Editing a minibinder against an archaeal DUF473 domain-containing protein

The surface covered by the binder was largely a run of target strands, offering aromatic and aliphatic side chains, exposed backbone groups and a few charges, with loops at its margins. The target was an archaeal DUF473 domain-containing protein, possibly just one domain of it, and the binder was a helical protein of 93 residues. Every structure and every effect on binding was computed, and none was measured.

Target sequence: MELVALTGLSRFVLEDLIKHKLRAIEIVGFRNLTGAMELREGDNVFLTHIGREEINIGTEGLIAEVIKKEHSMRKFLSHSETDEVEIETVRLRLKYLCRGRISEIERREMIRVKVLYPSLVC

Starting binder sequence: NFLKKVDESGGRPSDEDLQTVFQELEKAVKELKKKEPNISDEEMVQFLLNAIKEITGVPESDFLKDKLSEVVKESSPMSIAIKALVALMEYLQ

Predicted starting complex, target first:
């Protein structure tokens, strides 16, 4: 099974997701944003604290379902208040499913992984 | 204060607080680059960690340090400040 991967996430957030089974996260960084934009409600996603450049075959992570997705734009004014900066954000409400281990990695606009998906455990 | 509000909102700072943090970070970076135009990347990362702590009360962490190591490669104070803000938002989730 091929999943979008979100990398470099906080260990605290991932541990909280395991503990409570449900967690909302907000994706703001451009490294994960393209992948988050491709996700749809009902999709599974691979989550890891390991950085984008450091993930590899054998990297362990969490598999979650996207229950809800909200896209928004947030605007900020520069110190001089003459320039405006916009950032895109994607908020994902996630349901924890199981752990998985990367078996294949594709790095293009986003990171996609094939996982040893423990469907017999999930 | 900032951290208290973040805790009450479930880890999501208000747009108003983020706006303030962004502007204070940009101002701090502008002043630093004026004073020390040849500052090293490592020194800039430590500066940003200290500035975030001073502005928000958020202590330095390995998460922020790792994210900021890429942020300091930006050329303008505005680009540095917005990307530092993004790193902070990712940390506070």
């Amino acid at each position: 099974m091929e999943l979008v991967a979100l990398t470099g996430l906080s260990r605290f957030v991932l541990e909280d997701l395991i503990k409570h089974k449900l967690r909302a996260i907000e994706i703001v960084g451009f490294r994960n944003l393209t992948g988050a934009m491709e996700l749809r409600e009902g999709d599974n996603v691979f989550l890891t604290h390991i950085g984008r450049e450091e993930i590899n075959i054998g990297t362990e992570g969490l598999i979650a379902e996207v229950i809800k997705k909200e896209h928004s734009m947030r605007k900020f004014l520069s110190h001089s208040e003459t320039d405006e900066v916009e950032i895109e954000t994607v908020r994902l409400r996630l349901k924890y499913l199981c752990r998985g281990r990367i078996s294949e990695i594709e790095r293009r606009e986003m990171i996609r992984v094939k996982v040893l998906y423990p469907s017999l455990v999930c | 204060n900032f951290l208290k509000k973040v805790d009450e909102s479930g880890g999501r700072p208000s747009d108003e607080d983020l706006q303030t943090v962004f502007q204070e970070l940009e101002k701090a970076v502008k002043e630093l680059k004026k004073k020390e135009p040849n500052i090293s990347d490592e020194e800039m990362v430590q500066f940003l960690l200290n500035a975030i702590k001073e502005i928000t009360g958020v202590p330095e962490s390995d998460f922020l340090k790792d994210k900021l190591s890429e942020v300091v490669k930006e050329s303008s104070p505005m680009s540095i400040a917005i990307k530092a803000l993004v790193a902070l938002m990712e940390y506070l989730q």

At the outset, binder helix 2 lay along target Phe76 to His79, helix 5 covered target Val28, Phe76, Val85 and Ile87, and helix 4 reached target Ser10. Each candidate was made from the best design so far, called the working design, and compared with it. All edits refer to the binder.

Swapped into the working design, p.Leu18Val severely impaired predicted binding. Leu18, in helix 2, had rested against target Phe76, and the candidate could not be placed on the target with confidence. Valine is shorter and less suited to a helix, so it may have left the ring poorly covered. The edit was dropped.

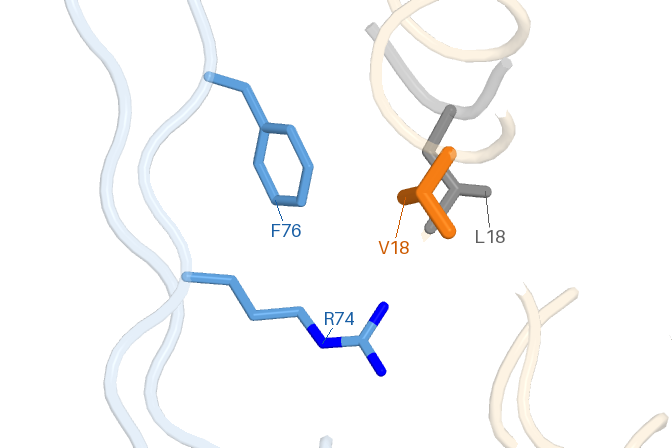
Binder p.Leu18Val beside target Arg74 and Phe76, with the old side chain gray, the new one orange and target residues blue. Here and below, any dashes link polar atoms that lie close in one sampled model; the discussion ignores those that don't recur across predictions.

Swapping in p.Glu70Asn left the binder about equally good in the prediction. Glu70, in helix 4, had only grazed target Arg31, and asparagine found no lasting partner. In this setting the charge apparently contributed little. Glu70 stayed.

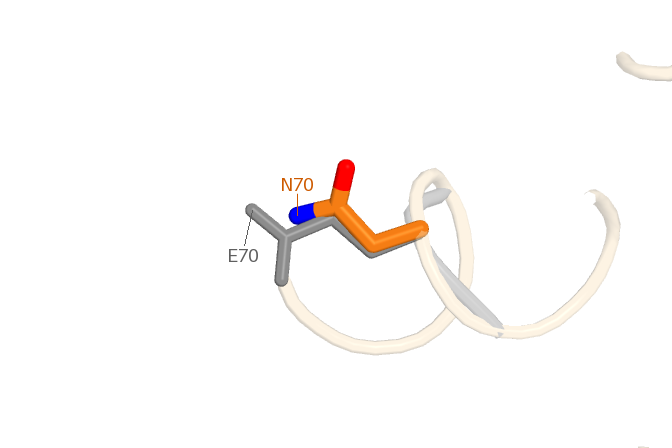
Binder p.Glu70Asn, with the old binder laid onto the new pose and no target residue near enough to draw.

The p.Phe22Met candidate looked like a far worse binder in the model. Phe22, in helix 2, had spanned target Phe76, Leu77 and Ser78, whereas with methionine no reliable complex emerged. A flexible chain probably could not replace the broad, rigid face of the ring, and the edit was set aside.

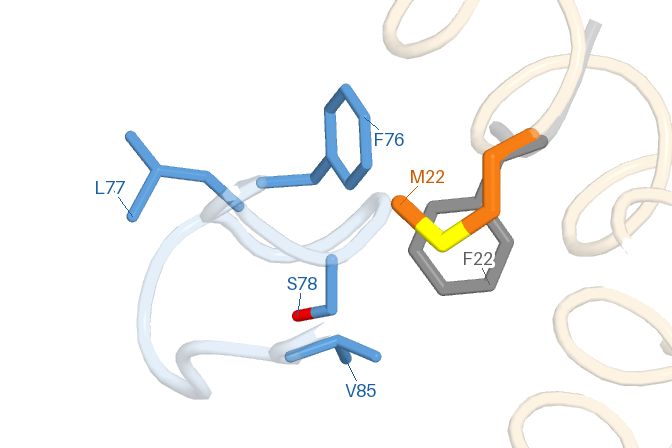
Binder p.Phe22Met with target Phe76, Leu77, Ser78 and Val85.

When the binder took on p.Lys67Tyr, the result was a large improvement in predicted binding. Lys67, in helix 4, had merely brushed target Gly8, while tyrosine lay against target Arg31. Nearby, binder Asp66 gained a salt bridge to Arg31 and binder Lys83 met target Phe30. An aromatic ring is a good partner for arginine, and removing a positive charge may also have eased the approach to this loop. This became the working design.

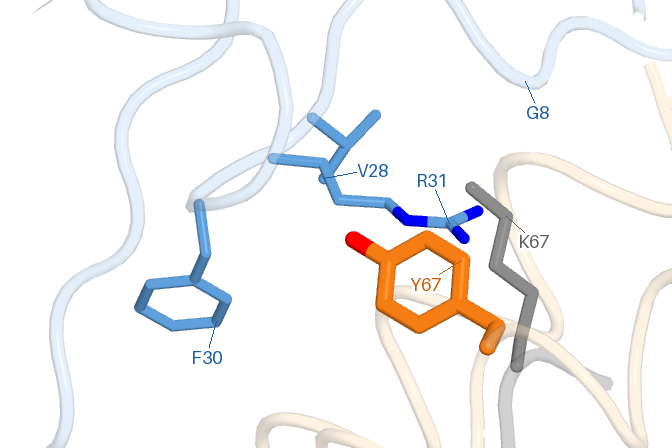
Binder p.Lys67Tyr with target Gly8, Val28, Phe30 and Arg31.

As a result of p.Glu16Lys and p.Lys83Val together, predicted affinity increased. Position 16, in helix 2, had no persistent target contact in either form. Position 83, in helix 5, touched target Phe30 before and after, and valine plausibly gave that ring a more compact, nonpolar neighbor. Binder Asp15 gained contact with target Phe76, while the Asp66 salt bridge disappeared. Neither edit could be credited alone, and both were carried forward.

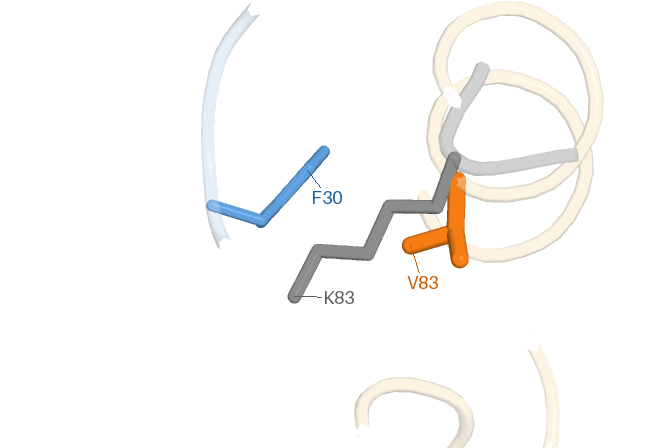
Binder p.Lys83Val next to target Phe30.

Introduced together, p.Leu18Val and p.Leu85Lys sharply weakened modelled binding. The two leucines had met target Phe76 from helices 2 and 5, and the candidate had no dependable binding position. Lysine would bring charge into a hydrophobic cluster, but p.Leu18Val had already been damaging alone, so the cost of lysine remained unknown. Both leucines stayed.

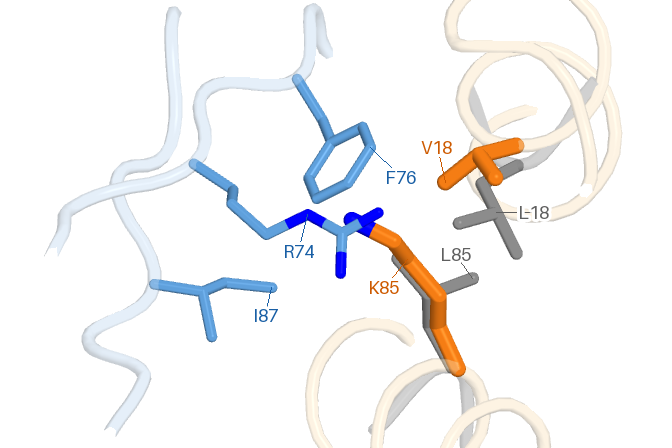
Binder p.Leu85Lys and p.Leu18Val, laid onto the earlier design's pose, with target Arg74, Phe76 and Ile87.

Swapping in p.Asp66Asn and p.Val83Leu gave a weaker predicted binder. Asn66, in helix 4, formed a hydrogen bond to target Arg31, which aspartate had scarcely reached, and Leu83 still touched target Phe30. However, binder Val71 and Ile82 lost the contacts they had by then made with Phe30, and binder Tyr67 lost a hydrogen bond to the backbone of target Val28. Binder Tyr67 and Glu70 met Phe30 instead. The larger leucine may have disturbed the fit around the ring, though the edits were not separated. Neither was kept.

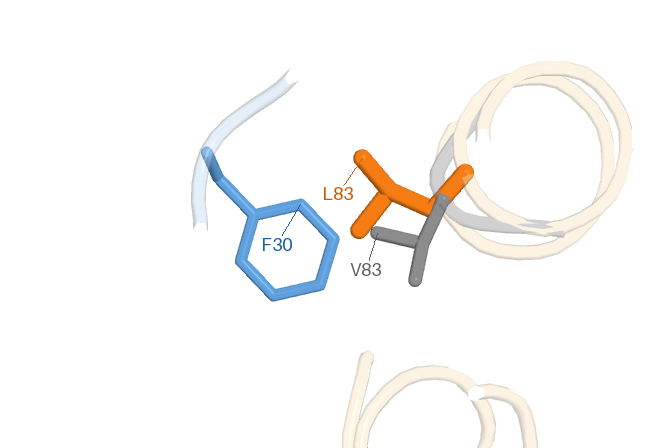
Binder p.Val83Leu next to target Phe30.

The candidate with p.Gln23Asn and p.Glu70Val was predicted to be a far worse binder. Gln23, in helix 2, had hydrogen-bonded to the backbone of target Leu77 and Ser78 and touched His79, but the shorter asparagine hardly reached them. Glu70 in the working design now lay against target Arg31 and Arg52, with a salt bridge to Arg31, and valine kept none of this. Either loss could have mattered, and the pair was discarded.

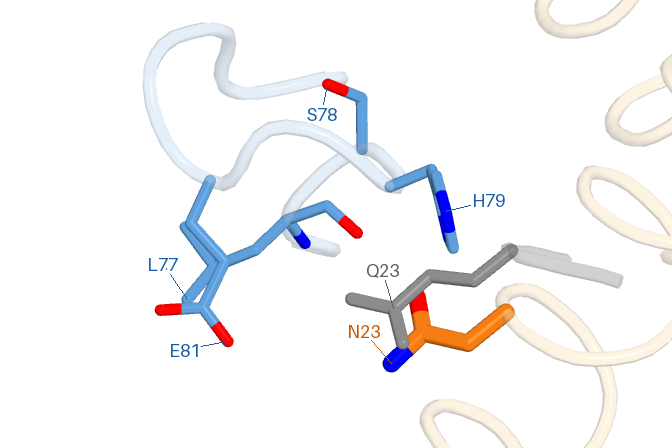
Binder p.Gln23Asn with target Leu77, Ser78, His79 and Glu81.

With p.Glu70Ala alone, the computed result was a loss of binding. Alanine reached neither target arginine, and the hydrogen bond from binder Tyr67 to target Val28 also went. The contrast with the earlier, neutral p.Glu70Asn suggested that the glutamate became valuable only once the design had engaged this basic patch. Glu70 was retained.

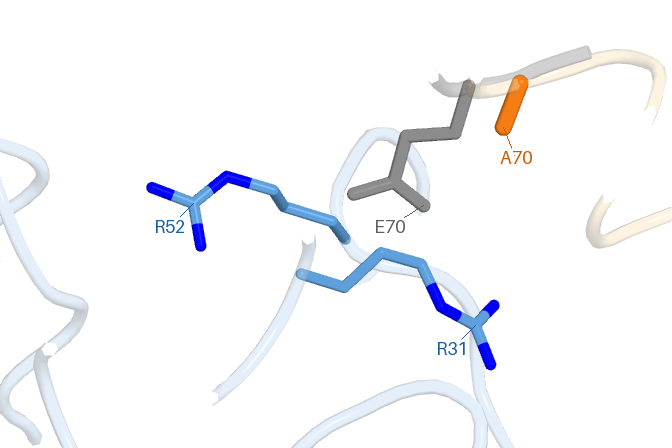
Binder p.Glu70Ala with target Arg31 and Arg52.

Following p.Gln23Lys, predicted affinity roughly held. Lysine gave up the hydrogen bonds to target Leu77 and Ser78 but still lay against His79, while binder Glu26 picked up contact with Ser78. Those bonds thus appeared dispensable, at least with a long side chain in place. The working design was unchanged.

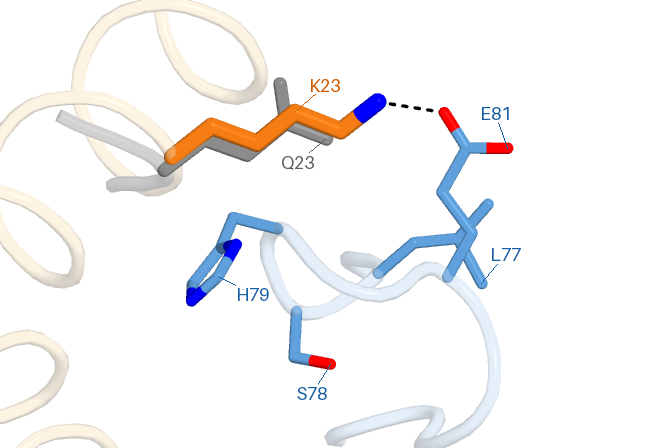
Binder p.Gln23Lys with target Leu77, Ser78, His79 and Glu81.

Placed in the working design, p.Gln19Glu and p.Tyr67Trp greatly impaired predicted binding. Glu19, in helix 2, kept the contacts of glutamine with target Phe76 and Leu77, including a backbone hydrogen bond. Trp67 touched target Gly29 and Arg31 but lacked the tyrosine's bond to Val28, and binder Val71 and Ile82 left target Phe30. The bulkier ring may have fitted the loop badly, although the new charge at 19 could not be excluded. Both edits were dropped.

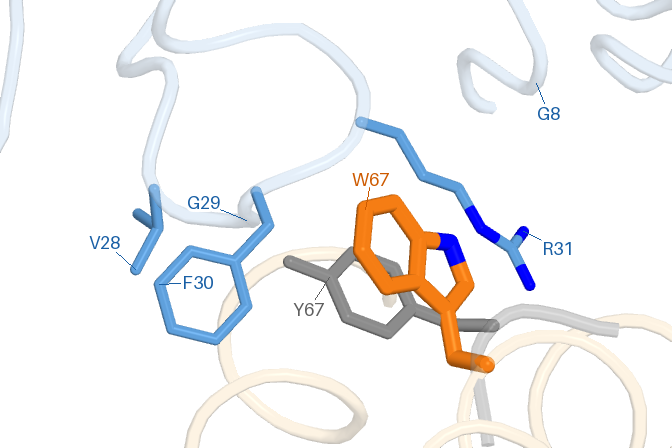
Binder p.Tyr67Trp with target Gly8, Val28, Gly29, Phe30 and Arg31.

Swapping in p.Tyr67Leu and p.Glu90Gln left a much weaker binder in the model. Leucine only skimmed target Phe30 and Arg31 and had no hydroxyl to offer the Val28 backbone. Gln90, in helix 5, preserved the glutamate's hydrogen bond to that backbone but lost its close fit against Val28. Binder Asp66 regained its salt bridge to Arg31, evidently without making up the difference. The pair was not adopted.

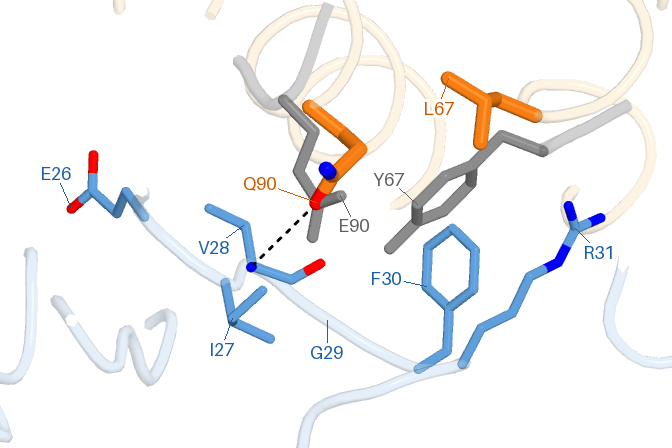
Binder p.Glu90Gln and p.Tyr67Leu with target Glu26 through Arg31.

The candidate combining p.Tyr67Leu and p.Val83Glu looked far worse in the prediction. This time leucine did rest on target Arg31, though again without the bond to Val28. Glu83 lost the valine's contact with target Phe30, as might be expected of a carboxylate beside a nonpolar ring. The two effects could not be separated, and Tyr67 and Val83 stayed.

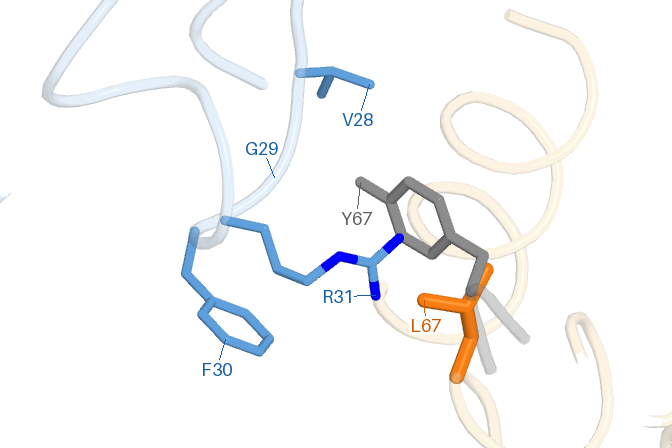
Binder p.Tyr67Leu with target Val28, Gly29, Phe30 and Arg31.

When the binder took on p.Phe22Met and p.Glu70Ala, a large loss of binding was predicted. Methionine kept contact with target Phe76 and Val85 but gave up Leu77 and Ser78, and alanine again left target Arg31 and Arg52. Each edit had been unfavorable alone, and the narrower footprint of methionine supported the idea that position 22 needed breadth. Neither was carried forward.

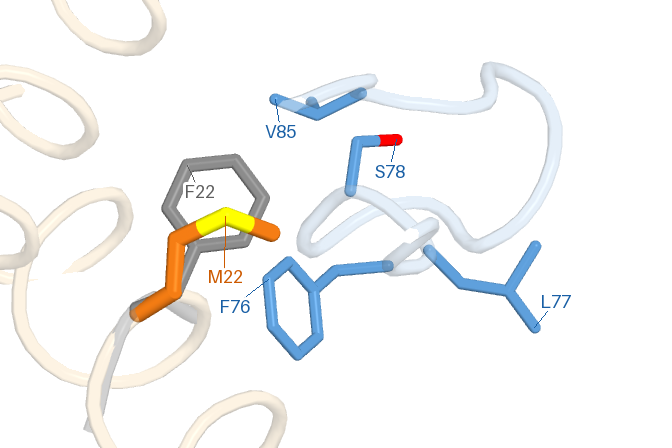
Binder p.Phe22Met with target Phe76, Leu77, Ser78 and Val85.

As a result of p.Phe63Glu and p.Glu70Asn, modelled affinity fell steeply. Phe63, in helix 4, had covered target Leu9 and Ser10, while glutamate made no stable contact. Asn70 abandoned the two target arginines and only grazed Phe30. Helix 4 probably lost a hydrophobic hold and a charged one at once, in unknown shares. The candidate was set aside.

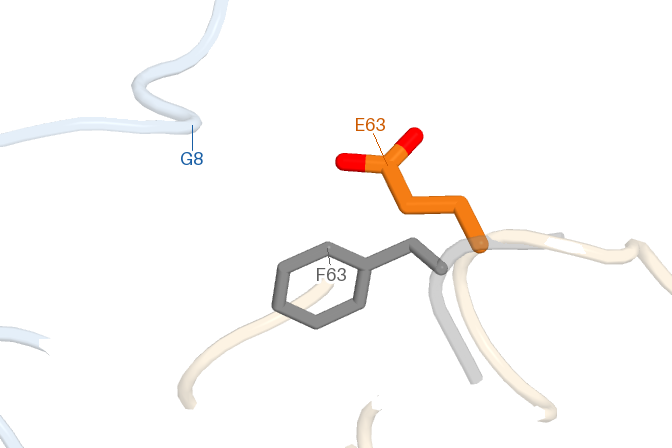
Binder p.Phe63Glu near target Gly8, with the old binder laid onto the new pose.

Swapped in as a pair, p.Glu26Ala and p.Glu90Val strongly impaired computed binding. Glu26, in helix 2, had lain against target His79 and hydrogen-bonded to its backbone, and alanine did neither. Val90 still touched target Val28 but could not form the glutamate's backbone hydrogen bond. Binder Phe22 also lost target Ser78 and Val85. Removing polar anchors on two helices may have loosened the interface, and both glutamates were kept.

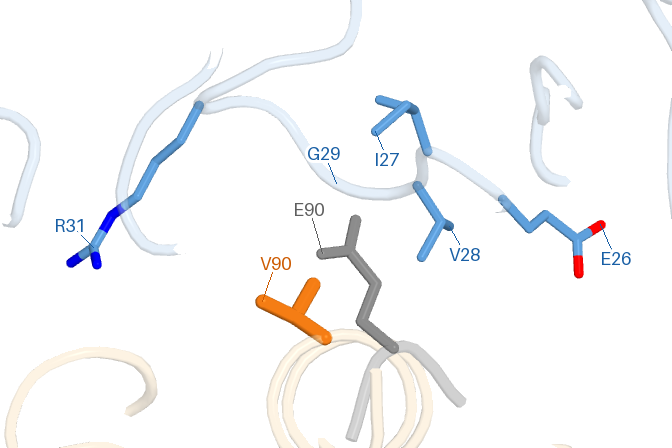
Binder p.Glu90Val with target Glu26, Ile27, Val28, Gly29 and Arg31.

Swapping in p.Met78Glu left predicted binding about the same. Like methionine, glutamate at this helix 5 position touched target Val85, but it also put a negative charge near target Asp83. The contacts did not explain why that apparent repulsion was tolerated. Met78 stayed.

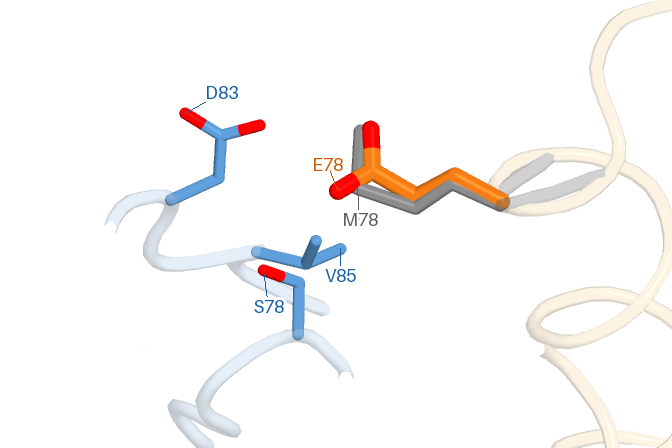
Binder p.Met78Glu with target Ser78, Asp83 and Val85.

The best design overall carried p.Glu16Lys, p.Lys67Tyr and p.Lys83Val. It had a confidently modelled interface and was predicted to bind far better than the starting binder.

Final binder sequence: NFLKKVDESGGRPSDKDLQTVFQELEKAVKELKKKEPNISDEEMVQFLLNAIKEITGVPESDFLKDYLSEVVKESSPMSIAIVALVALMEYLQ

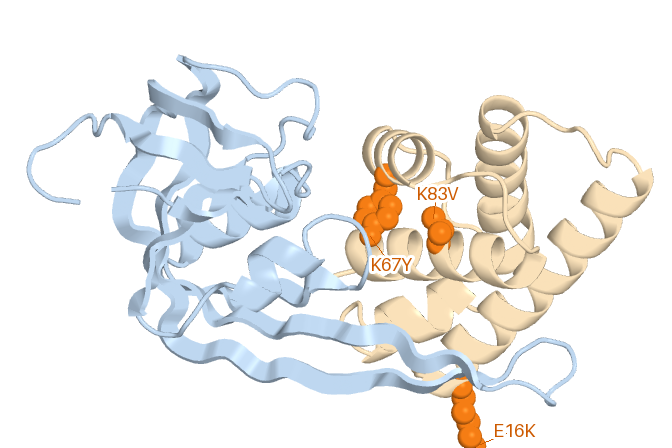
The final complex, with the target pale blue, the binder pale orange and side chains that differ from the start as orange spheres.

The predictions favored a binder that held two neighboring parts of this target. Around target Phe76, they favored leucine at binder position 18 and a broad aromatic ring at 22, where valine and methionine, respectively, were costly. Binder Leu85 and Met89 completed that cover, and Ile82 and Val86 lay over target Ile87, although none of these was tested alone. At the loop bearing target Phe30 and Arg31, they favored tyrosine at 67, able to lie against the arginine and bond to the Val28 backbone, supported by glutamate at 70 facing Arg31 and Arg52.

Less certainly, because the evidence came from paired edits, the predictions favored a small nonpolar side chain at 83, phenylalanine at 63, and glutamates at 26 and 90 that reached the target backbone. Position 23 tolerated lysine and position 78 tolerated glutamate, neither with a gain. The changes to avoid were trimming the cover over Phe76, stripping the charge from 70 once it had paired with Arg31, and probably replacing Tyr67 with leucine or tryptophan or putting acids at 63 or 83.